Target, Cupin type-2 domain-containing protein: MYITDINKDIMCKTASGNSIYWMITSEIGAKNFELRYIEIPLNGKSSYGSHPHEHEVFIIKGKGKIKGKDYEKELNPLNAIFVPGGEEHQWINEGNEPFGFVCVVPRGAESESKPPCGEG

Starting antibody Fv (heavy chain H:, light chain L:, each numbered sequentially): VH: EVQLQESGPGLVKPGGSLSLSCAASGFTFSKFHMSWVRQTPERGLEWVAYILYNGYPFYAPSTVKGRFTVSRDNAKNTLYLQMNSLTSEDTAVYYCAATRIQRRPSIDYWGQGTLVTVSS VL: DIQMTQSPASLSASVGDRVTITCRASENIYKFLAWYQQKPGKSPKLLVYNAKYLEEGVPSRFSGSGSGTDFSLTISSLQPEDFATYYCQHRFNPELTFGSGTKLEIK

All structures and binding changes here come from a computational model's assessment of predicted interfaces, not from measurement.

## Variant 1

The edit H:p.Ile101Val shortens a CDR-H3 residue that rests against target Ile10. Predicted affinity is higher, and this becomes the parent sequence. Valine keeps the hydrophobic contact, while the L:Lys31 backbone gains a hydrogen bond to target Ser111. The smaller side chain may let the binder settle differently, though the local contact alone does not explain the gain.

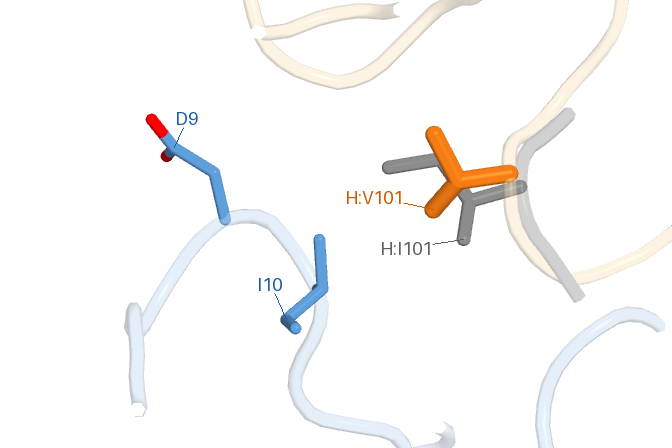
H:p.Ile101Val, with the old side chain gray, the new one orange, and target Asp9 and Ile10 blue. These views use one predicted model apiece and draw its polar contacts as dashes; the text goes by what most predictions agree on, which may be fewer bonds.

## Variant 2

This variant combines H:p.Tyr53Glu, L:p.Phe32Lys and L:p.Asn50Val. H:Tyr53 hydrogen-bonds to target Thr4 and touches Ile10, L:Phe32 covers target Gly108, Glu110 and Ser111, and L:Asn50 has no consistent partner. Predicted affinity is far lower, so the parent sequence stays. No reliable pose emerges; exchanging two contacting rings for charges is a plausible cause.

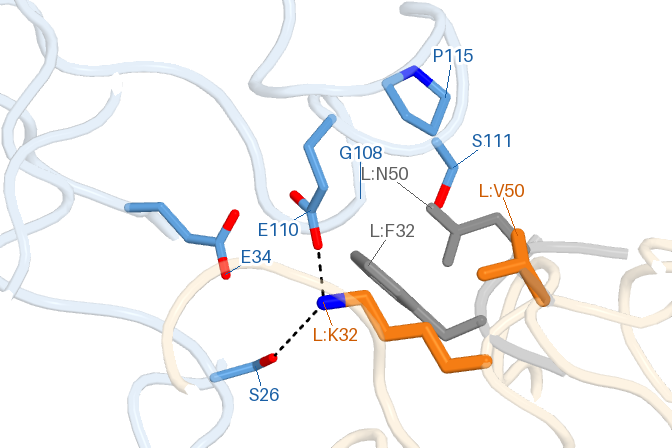
L:p.Phe32Lys and L:p.Asn50Val with target Gly108, Glu110, Ser111 and Pro115.

## Variant 3

The edits are H:p.Tyr50Asp, H:p.Phe58Leu, L:p.Arg91Thr and L:p.Phe92Pro. In that order, the old residues graze target Glu27, touch Ile28, form a salt bridge with Glu27 and lean on Arg107. The set is dropped because predicted affinity is lower. The binder's placement is uncertain, but removing a positive charge and adding a negative one near target Glu27 is probably unfavorable.

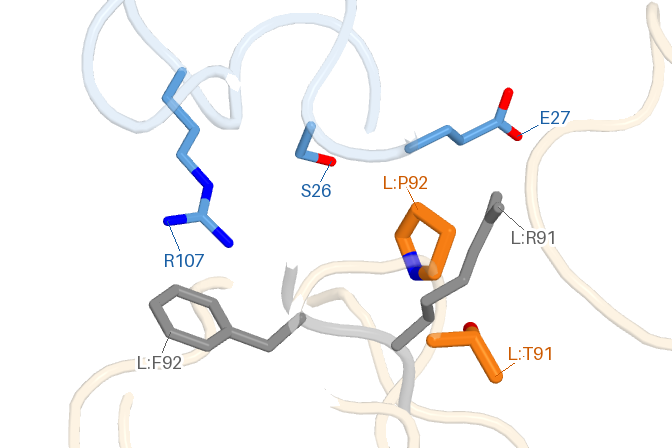
L:p.Phe92Pro and L:p.Arg91Thr laid onto the earlier pose, with target Ser26, Glu27 and Arg107.

## Variant 4

H:p.Lys31Asp, H:p.Tyr53Ser and L:p.Phe32Ile replace the lysine against target Asp9, the tyrosine at target Thr4 and Ile10, and the ring over target Gly108, Glu110 and Ser111. Predicted affinity is much lower than for the parent sequence, which stands. Without a dependable structure, repulsion from target Asp9 and serine's short reach are only candidate explanations.

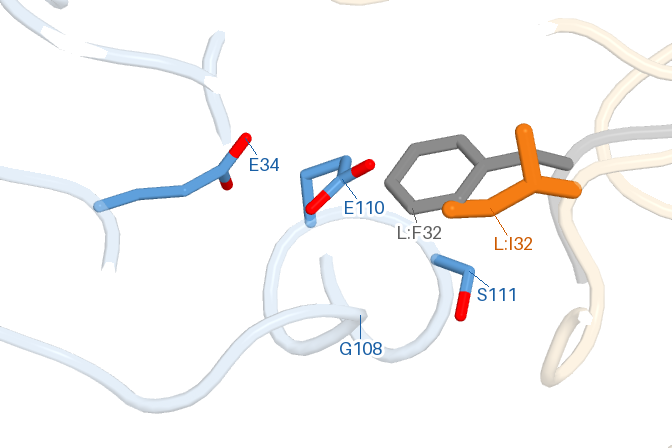
L:p.Phe32Ile with target Gly108, Glu110 and Ser111.

## Variant 5

Here H:p.Tyr56Ala, H:p.Arg104Leu, L:p.Tyr30Asn and L:p.Arg91Tyr come together. H:Tyr56 touches target Tyr2, and L:Tyr30 touches target Arg107 and Gly108. Both binder arginines pair with target Glu27, and H:Arg104 also bridges to target Glu34 and Glu110 and hydrogen-bonds to Thr25 and Ser26. With predicted affinity far lower, nothing is kept. The model cannot place this binder confidently, perhaps because the acidic patch loses two positive partners.

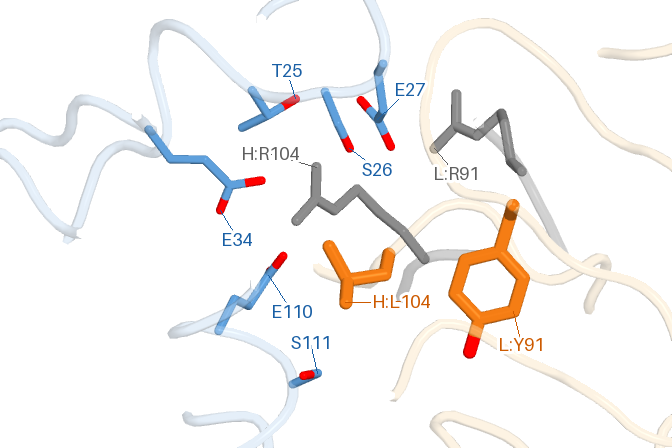
H:p.Arg104Leu and L:p.Arg91Tyr laid onto the earlier pose, with target Glu27, Glu34 and Glu110.

## Variant 6

H:p.Ser106Thr and H:p.Ile107Leu alter residues without stable target contacts. They accompany L:p.Tyr53Phe, at a ring against target Lys114 and Pro115, and L:p.Arg91His, at the salt bridge to target Glu27. Predicted affinity is much lower, and the edits are discarded. The pose is unresolved. Histidine, shorter than arginine and mostly neutral, is the likeliest culprit among otherwise conservative edits.

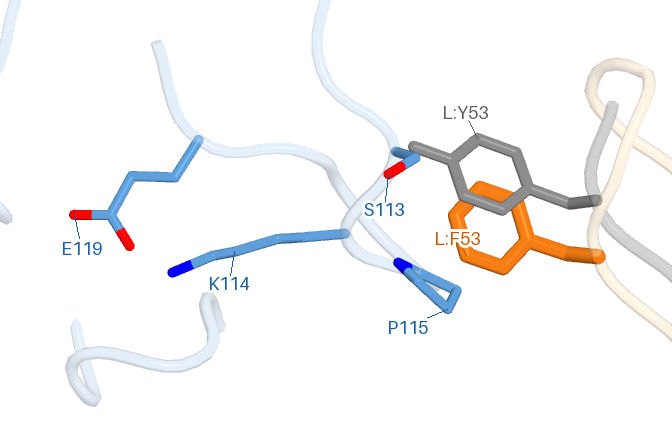
L:p.Tyr53Phe with target Ser113, Lys114 and Pro115.

## Variant 7

The edits are H:p.Asn54Arg, H:p.Gln102Leu, L:p.Tyr49His and L:p.Phe92Tyr. H:Asn54 hydrogen-bonds to target Tyr2, and the others touch target Cys12, Pro115 and Arg107, respectively. Predicted affinity is lower, leaving the parent sequence in place.

H:Arg54 forms a salt bridge with target Asp5, and L:Tyr92 hydrogen-bonds to target Ser26, Arg107 and Gly108. However, H:Leu102 only skims the surface, L:His49 disengages, and other binder residues lose contacts with target Thr4, Asp9 and Ile10. These losses apparently outweigh the new bonds.

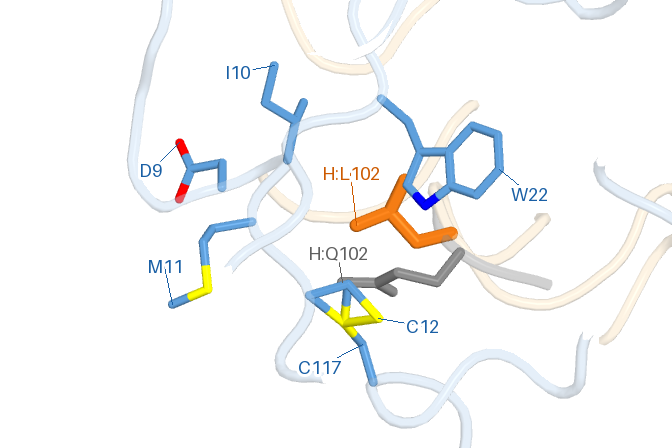
H:p.Gln102Leu with target Asp9, Ile10, Met11 and Cys12.

## Variant 8

H:p.Asn54Tyr replaces the hydrogen-bond partner of target Tyr2, and H:p.Arg104Tyr replaces the arginine among target Glu27, Glu34 and Glu110. The pair gives far lower predicted affinity and is set aside. New contacts cannot be assigned reliably, but a neutral ring presumably serves clustered carboxylates poorly.

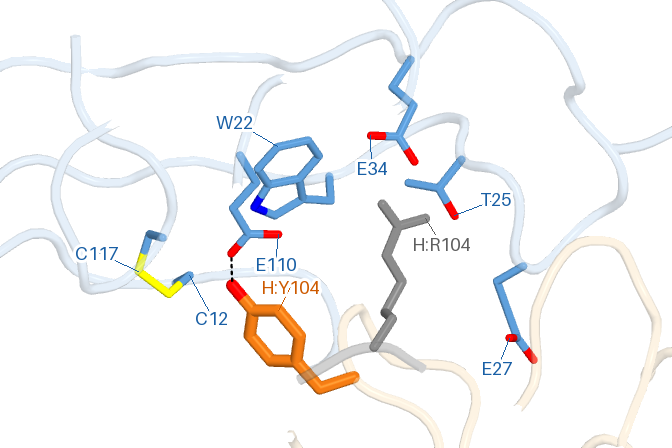
H:p.Arg104Tyr with target Thr25, Glu27, Glu34 and Glu110.

## Variant 9

H:p.Val101Lys, L:p.Tyr53Gln and L:p.Phe92Glu change the valine on target Ile10, the tyrosine on target Lys114 and Pro115, and the phenylalanine on target Arg107. The parent sequence stays, as predicted affinity is much lower. No trustworthy complex results. All three edits trade packing groups for polar ones, and a charge beside target Ile10 may be especially costly.

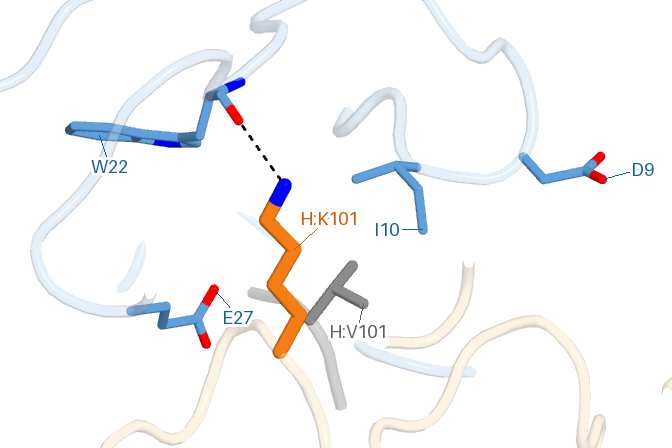
H:p.Val101Lys with target Asp9, Ile10 and Trp22.

## Variant 10

H:p.Phe58His alters the ring against target Ile28, and L:p.Arg91Tyr alters a salt-bridge partner of target Glu27. Predicted affinity is far lower, and neither edit is retained. The binding geometry is uncertain. Every variant replacing L:Arg91 so far fares worse, which suggests its charge matters, although none changes it alone.

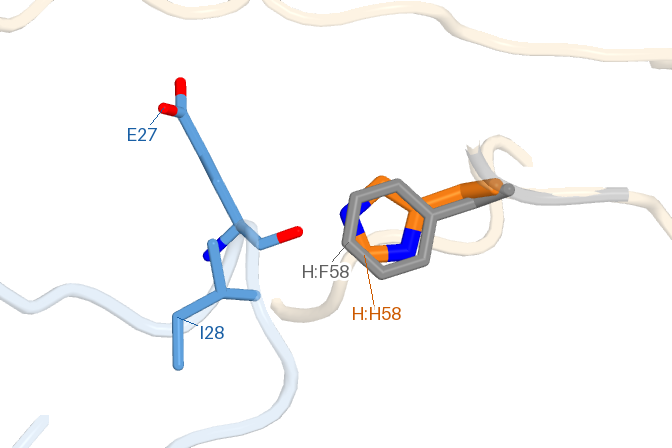
H:p.Phe58His laid onto the earlier pose, with target Glu27 and Ile28.

## Variant 11

L:p.Phe32Tyr adds a hydroxyl to the ring over target Gly108, Glu110 and Ser111, while L:p.Asn93Gly and L:p.Pro94Ala change residues that brush target Ser26. Predicted affinity is about the same, so the parent sequence holds. L:Tyr32 hydrogen-bonds to target Glu110, but L:Lys31 loses its backbone bond to target Ser111, possibly an even trade.

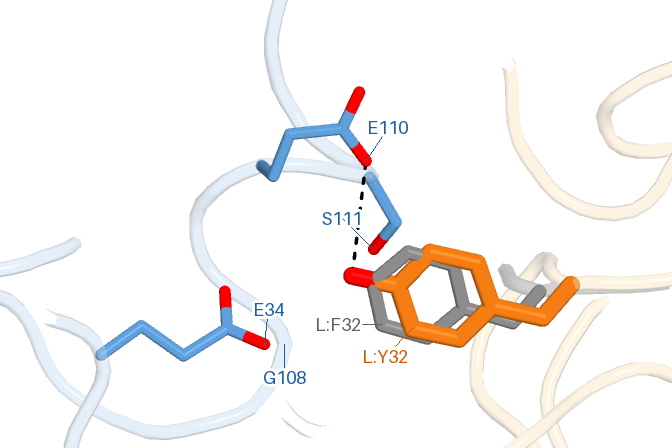
L:p.Phe32Tyr with target Gly108, Glu110 and Ser111.

## Variant 12

L:p.Asn93Gly alone removes a side chain at the fringe of target Ser26. Predicted affinity is essentially unchanged, and the edit is not adopted. Glycine also makes only glancing contact, so the asparagine seems dispensable. H:Tyr56 and L:Tyr30 gain hydrogen bonds to the target backbone at Met1 and Arg107, while L:Lys31 loses its bond to target Ser111.

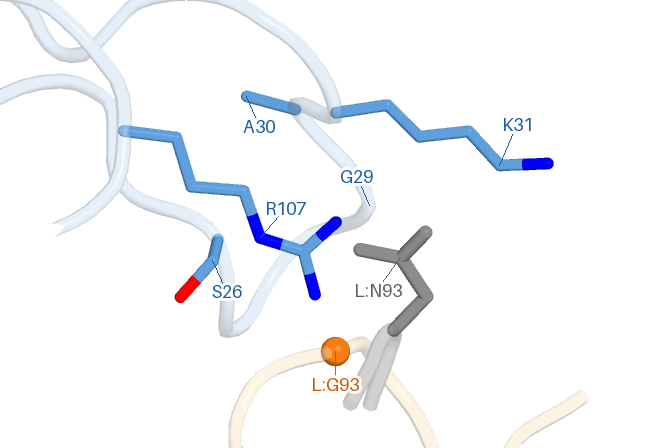
L:p.Asn93Gly with target Ser26, Gly29 and Arg107.

## Variant 13

H:p.Arg100Asn, at a position without a steady target partner, joins L:p.Phe32Tyr and L:p.Asn93Gly, whose old residues meet the target around Glu110 and Ser26. Predicted affinity is higher, and all three enter the parent sequence.

L:Gly93 makes a backbone-to-backbone hydrogen bond with target Ser26, L:Tyr32 rests on target Ser111, and H:Asn100 has no lasting target contact. Comparison with variants 11 and 12 hints that H:Asn100 helps indirectly, perhaps through loop shape, but it is not tested alone.

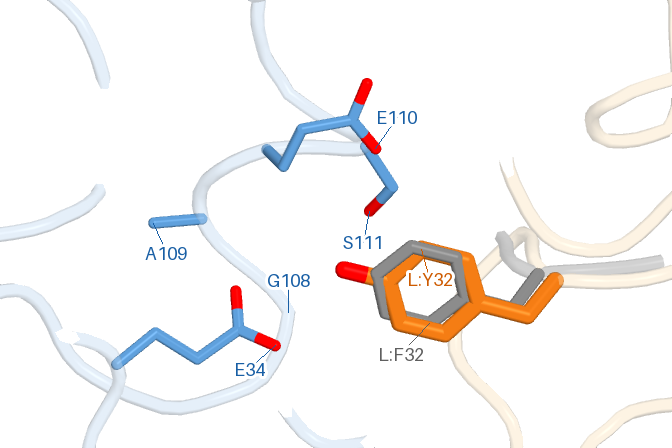
L:p.Phe32Tyr with target Gly108, Ala109, Glu110 and Ser111.

## Variant 14

H:p.Thr99Ser, H:p.Pro105Leu and H:p.Asp108Glu change CDR-H3 residues lacking regular target contacts, and L:p.Phe92Gly removes a ring now against target Lys31 and Arg107. The result is higher predicted affinity and a new parent sequence.

H:Leu105 lies against target Glu27, which also gains a salt bridge from H:Arg104 and a hydrogen bond to its backbone from H:Tyr50, while losing its bridge to L:Arg91. L:Gly92 takes over the backbone bond to target Ser26 from L:Gly93. A closer fit around target Glu27 may explain the gain.

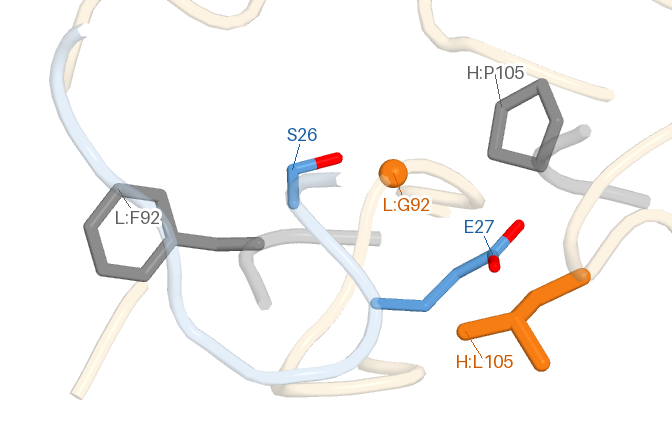
L:p.Phe92Gly and H:p.Pro105Leu with target Ser26 and Glu27, the old binder laid onto the new pose.

## Variant 15

The edits are H:p.Phe58Lys and L:p.Lys31Asn. H:Phe58 touches target Ile28, and L:Lys31 now has a backbone hydrogen bond to target Ser111 and a salt bridge to Glu112. Predicted affinity is higher, so both are carried forward.

H:Lys58 still lies along target Ile28 and also hydrogen-bonds to its backbone. L:Asn31 gives up the salt bridge but adds a bond to the backbone of target Ser111. Either new bond could contribute, since each supplements existing packing.

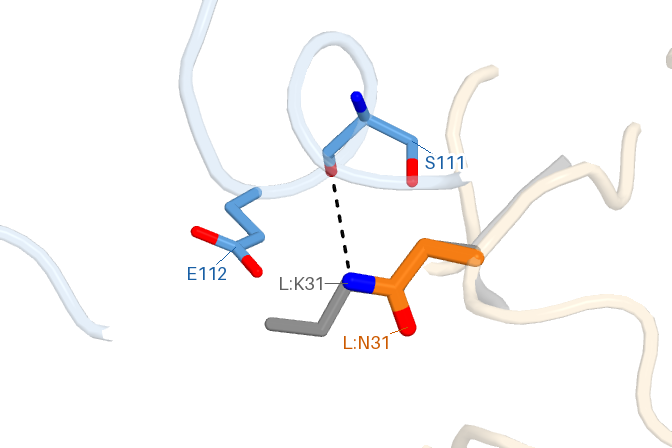
L:p.Lys31Asn with target Ser111 and Glu112.

## Variant 16

L:p.Tyr32Asp replaces a tyrosine that covers target Arg107, Gly108 and Ser111 and hydrogen-bonds to the Gly108 backbone. Predicted affinity stays roughly level, and the parent sequence keeps tyrosine. L:Asp32 forms a salt bridge with target Arg107 but sits near the like-charged Glu110. The attraction may offset both that repulsion and the lost packing, so a ring appears optional here.

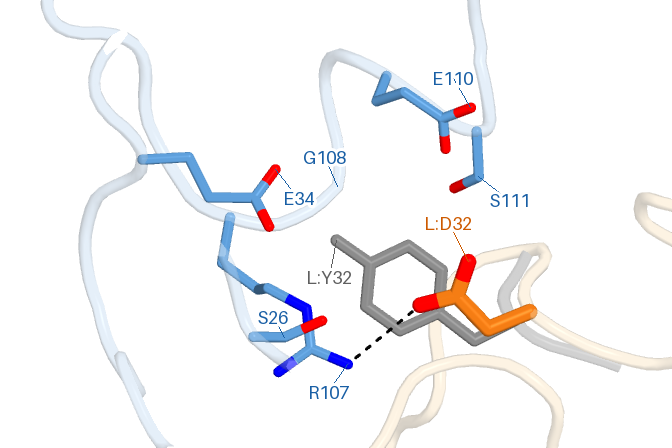
L:p.Tyr32Asp with target Arg107, Gly108, Glu110 and Ser111.

## Variant 17

This variant carries H:p.Arg104Tyr, H:p.Leu105Asn and L:p.Asn31Ser. H:Arg104 bridges to target Glu27 and Glu34, H:Leu105 touches target Glu27, and L:Asn31 hydrogen-bonds to target Ser111. Predicted affinity is far lower, and the parent sequence remains.

H:Tyr104 touches the same target residues as arginine but forms no salt bridges. H:Asn105 loses steady contact, L:Ser31 scarcely reaches target Ser111, and H:Lys58 leaves target Ile28. As in variants 5 and 8, the missing charge is a likely contributor.

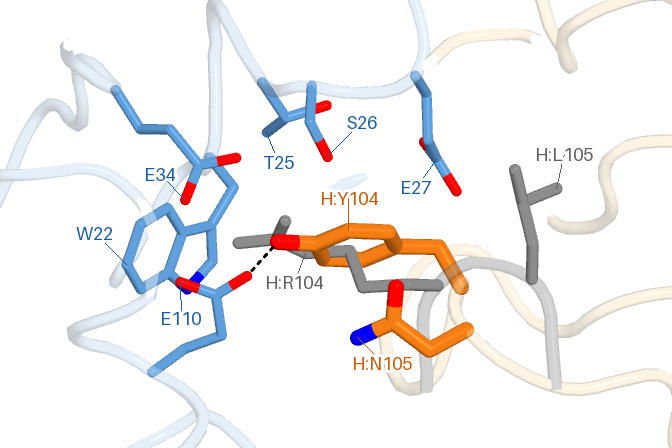
H:p.Arg104Tyr and H:p.Leu105Asn with target Thr25, Glu27, Glu34 and Glu110.

## Resulting design

Variant 15 is the best overall, with predicted affinity far higher than at the start and a confidently modelled interface. It accumulates the edits of variants 1, 13, 14 and 15.

Final sequence: VH: EVQLQESGPGLVKPGGSLSLSCAASGFTFSKFHMSWVRQTPERGLEWVAYILYNGYPKYAPSTVKGRFTVSRDNAKNTLYLQMNSLTSEDTAVYYCAASNVQRRLSIEYWGQGTLVTVSS VL: DIQMTQSPASLSASVGDRVTITCRASENIYNYLAWYQQKPGKSPKLLVYNAKYLEEGVPSRFSGSGSGTDFSLTISSLQPEDFATYYCQHRGGPELTFGSGTKLEIK

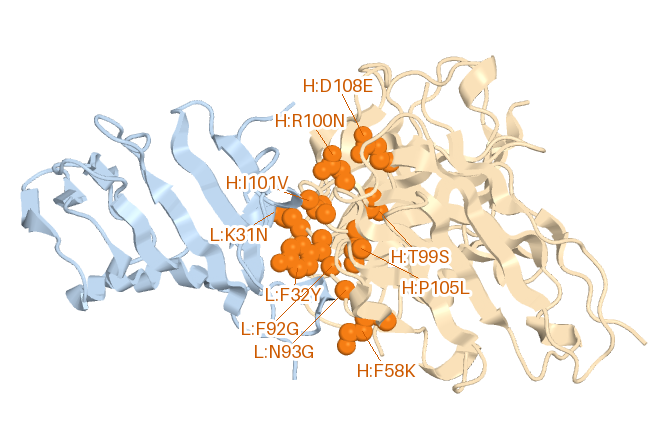
The final complex, with the target pale blue, the binder pale orange and side chains that differ from the start as orange spheres.

## What the predictions favor

The predictions favor long, positive side chains facing the target's acidic patch: H:Arg104 pairs with target Glu27 and Glu34, and L:Arg91 ends up paired with target Glu110. Nearby, H:Leu52 and H:Leu105 supply nonpolar packing against target Glu27, while H:Tyr50 and H:Lys58 offer donors long enough to reach the target backbone at Glu27 and Ile28.

On one flank, the preferred design sets hydrogen-bonding H:Tyr53 and H:Asn54 at target Thr4 and Tyr2, with small, hydrophobic H:Val101 and the H:Gln102 amide at target Ile10. On the other, L:Tyr30 and L:Tyr32 cover target Arg107 and Gly108, though L:Asp32 does about as well, and L:Asn31 bonds to target Ser111. L:Gly92 and L:Gly93 need only their backbones to engage target Ser26 and Arg107.

The predictions argue against neutralizing either interface arginine, replacing H:Tyr53 with a small or acidic residue, or putting charge against target Ile10. These warnings come from combined edits, so each position's share remains an inference.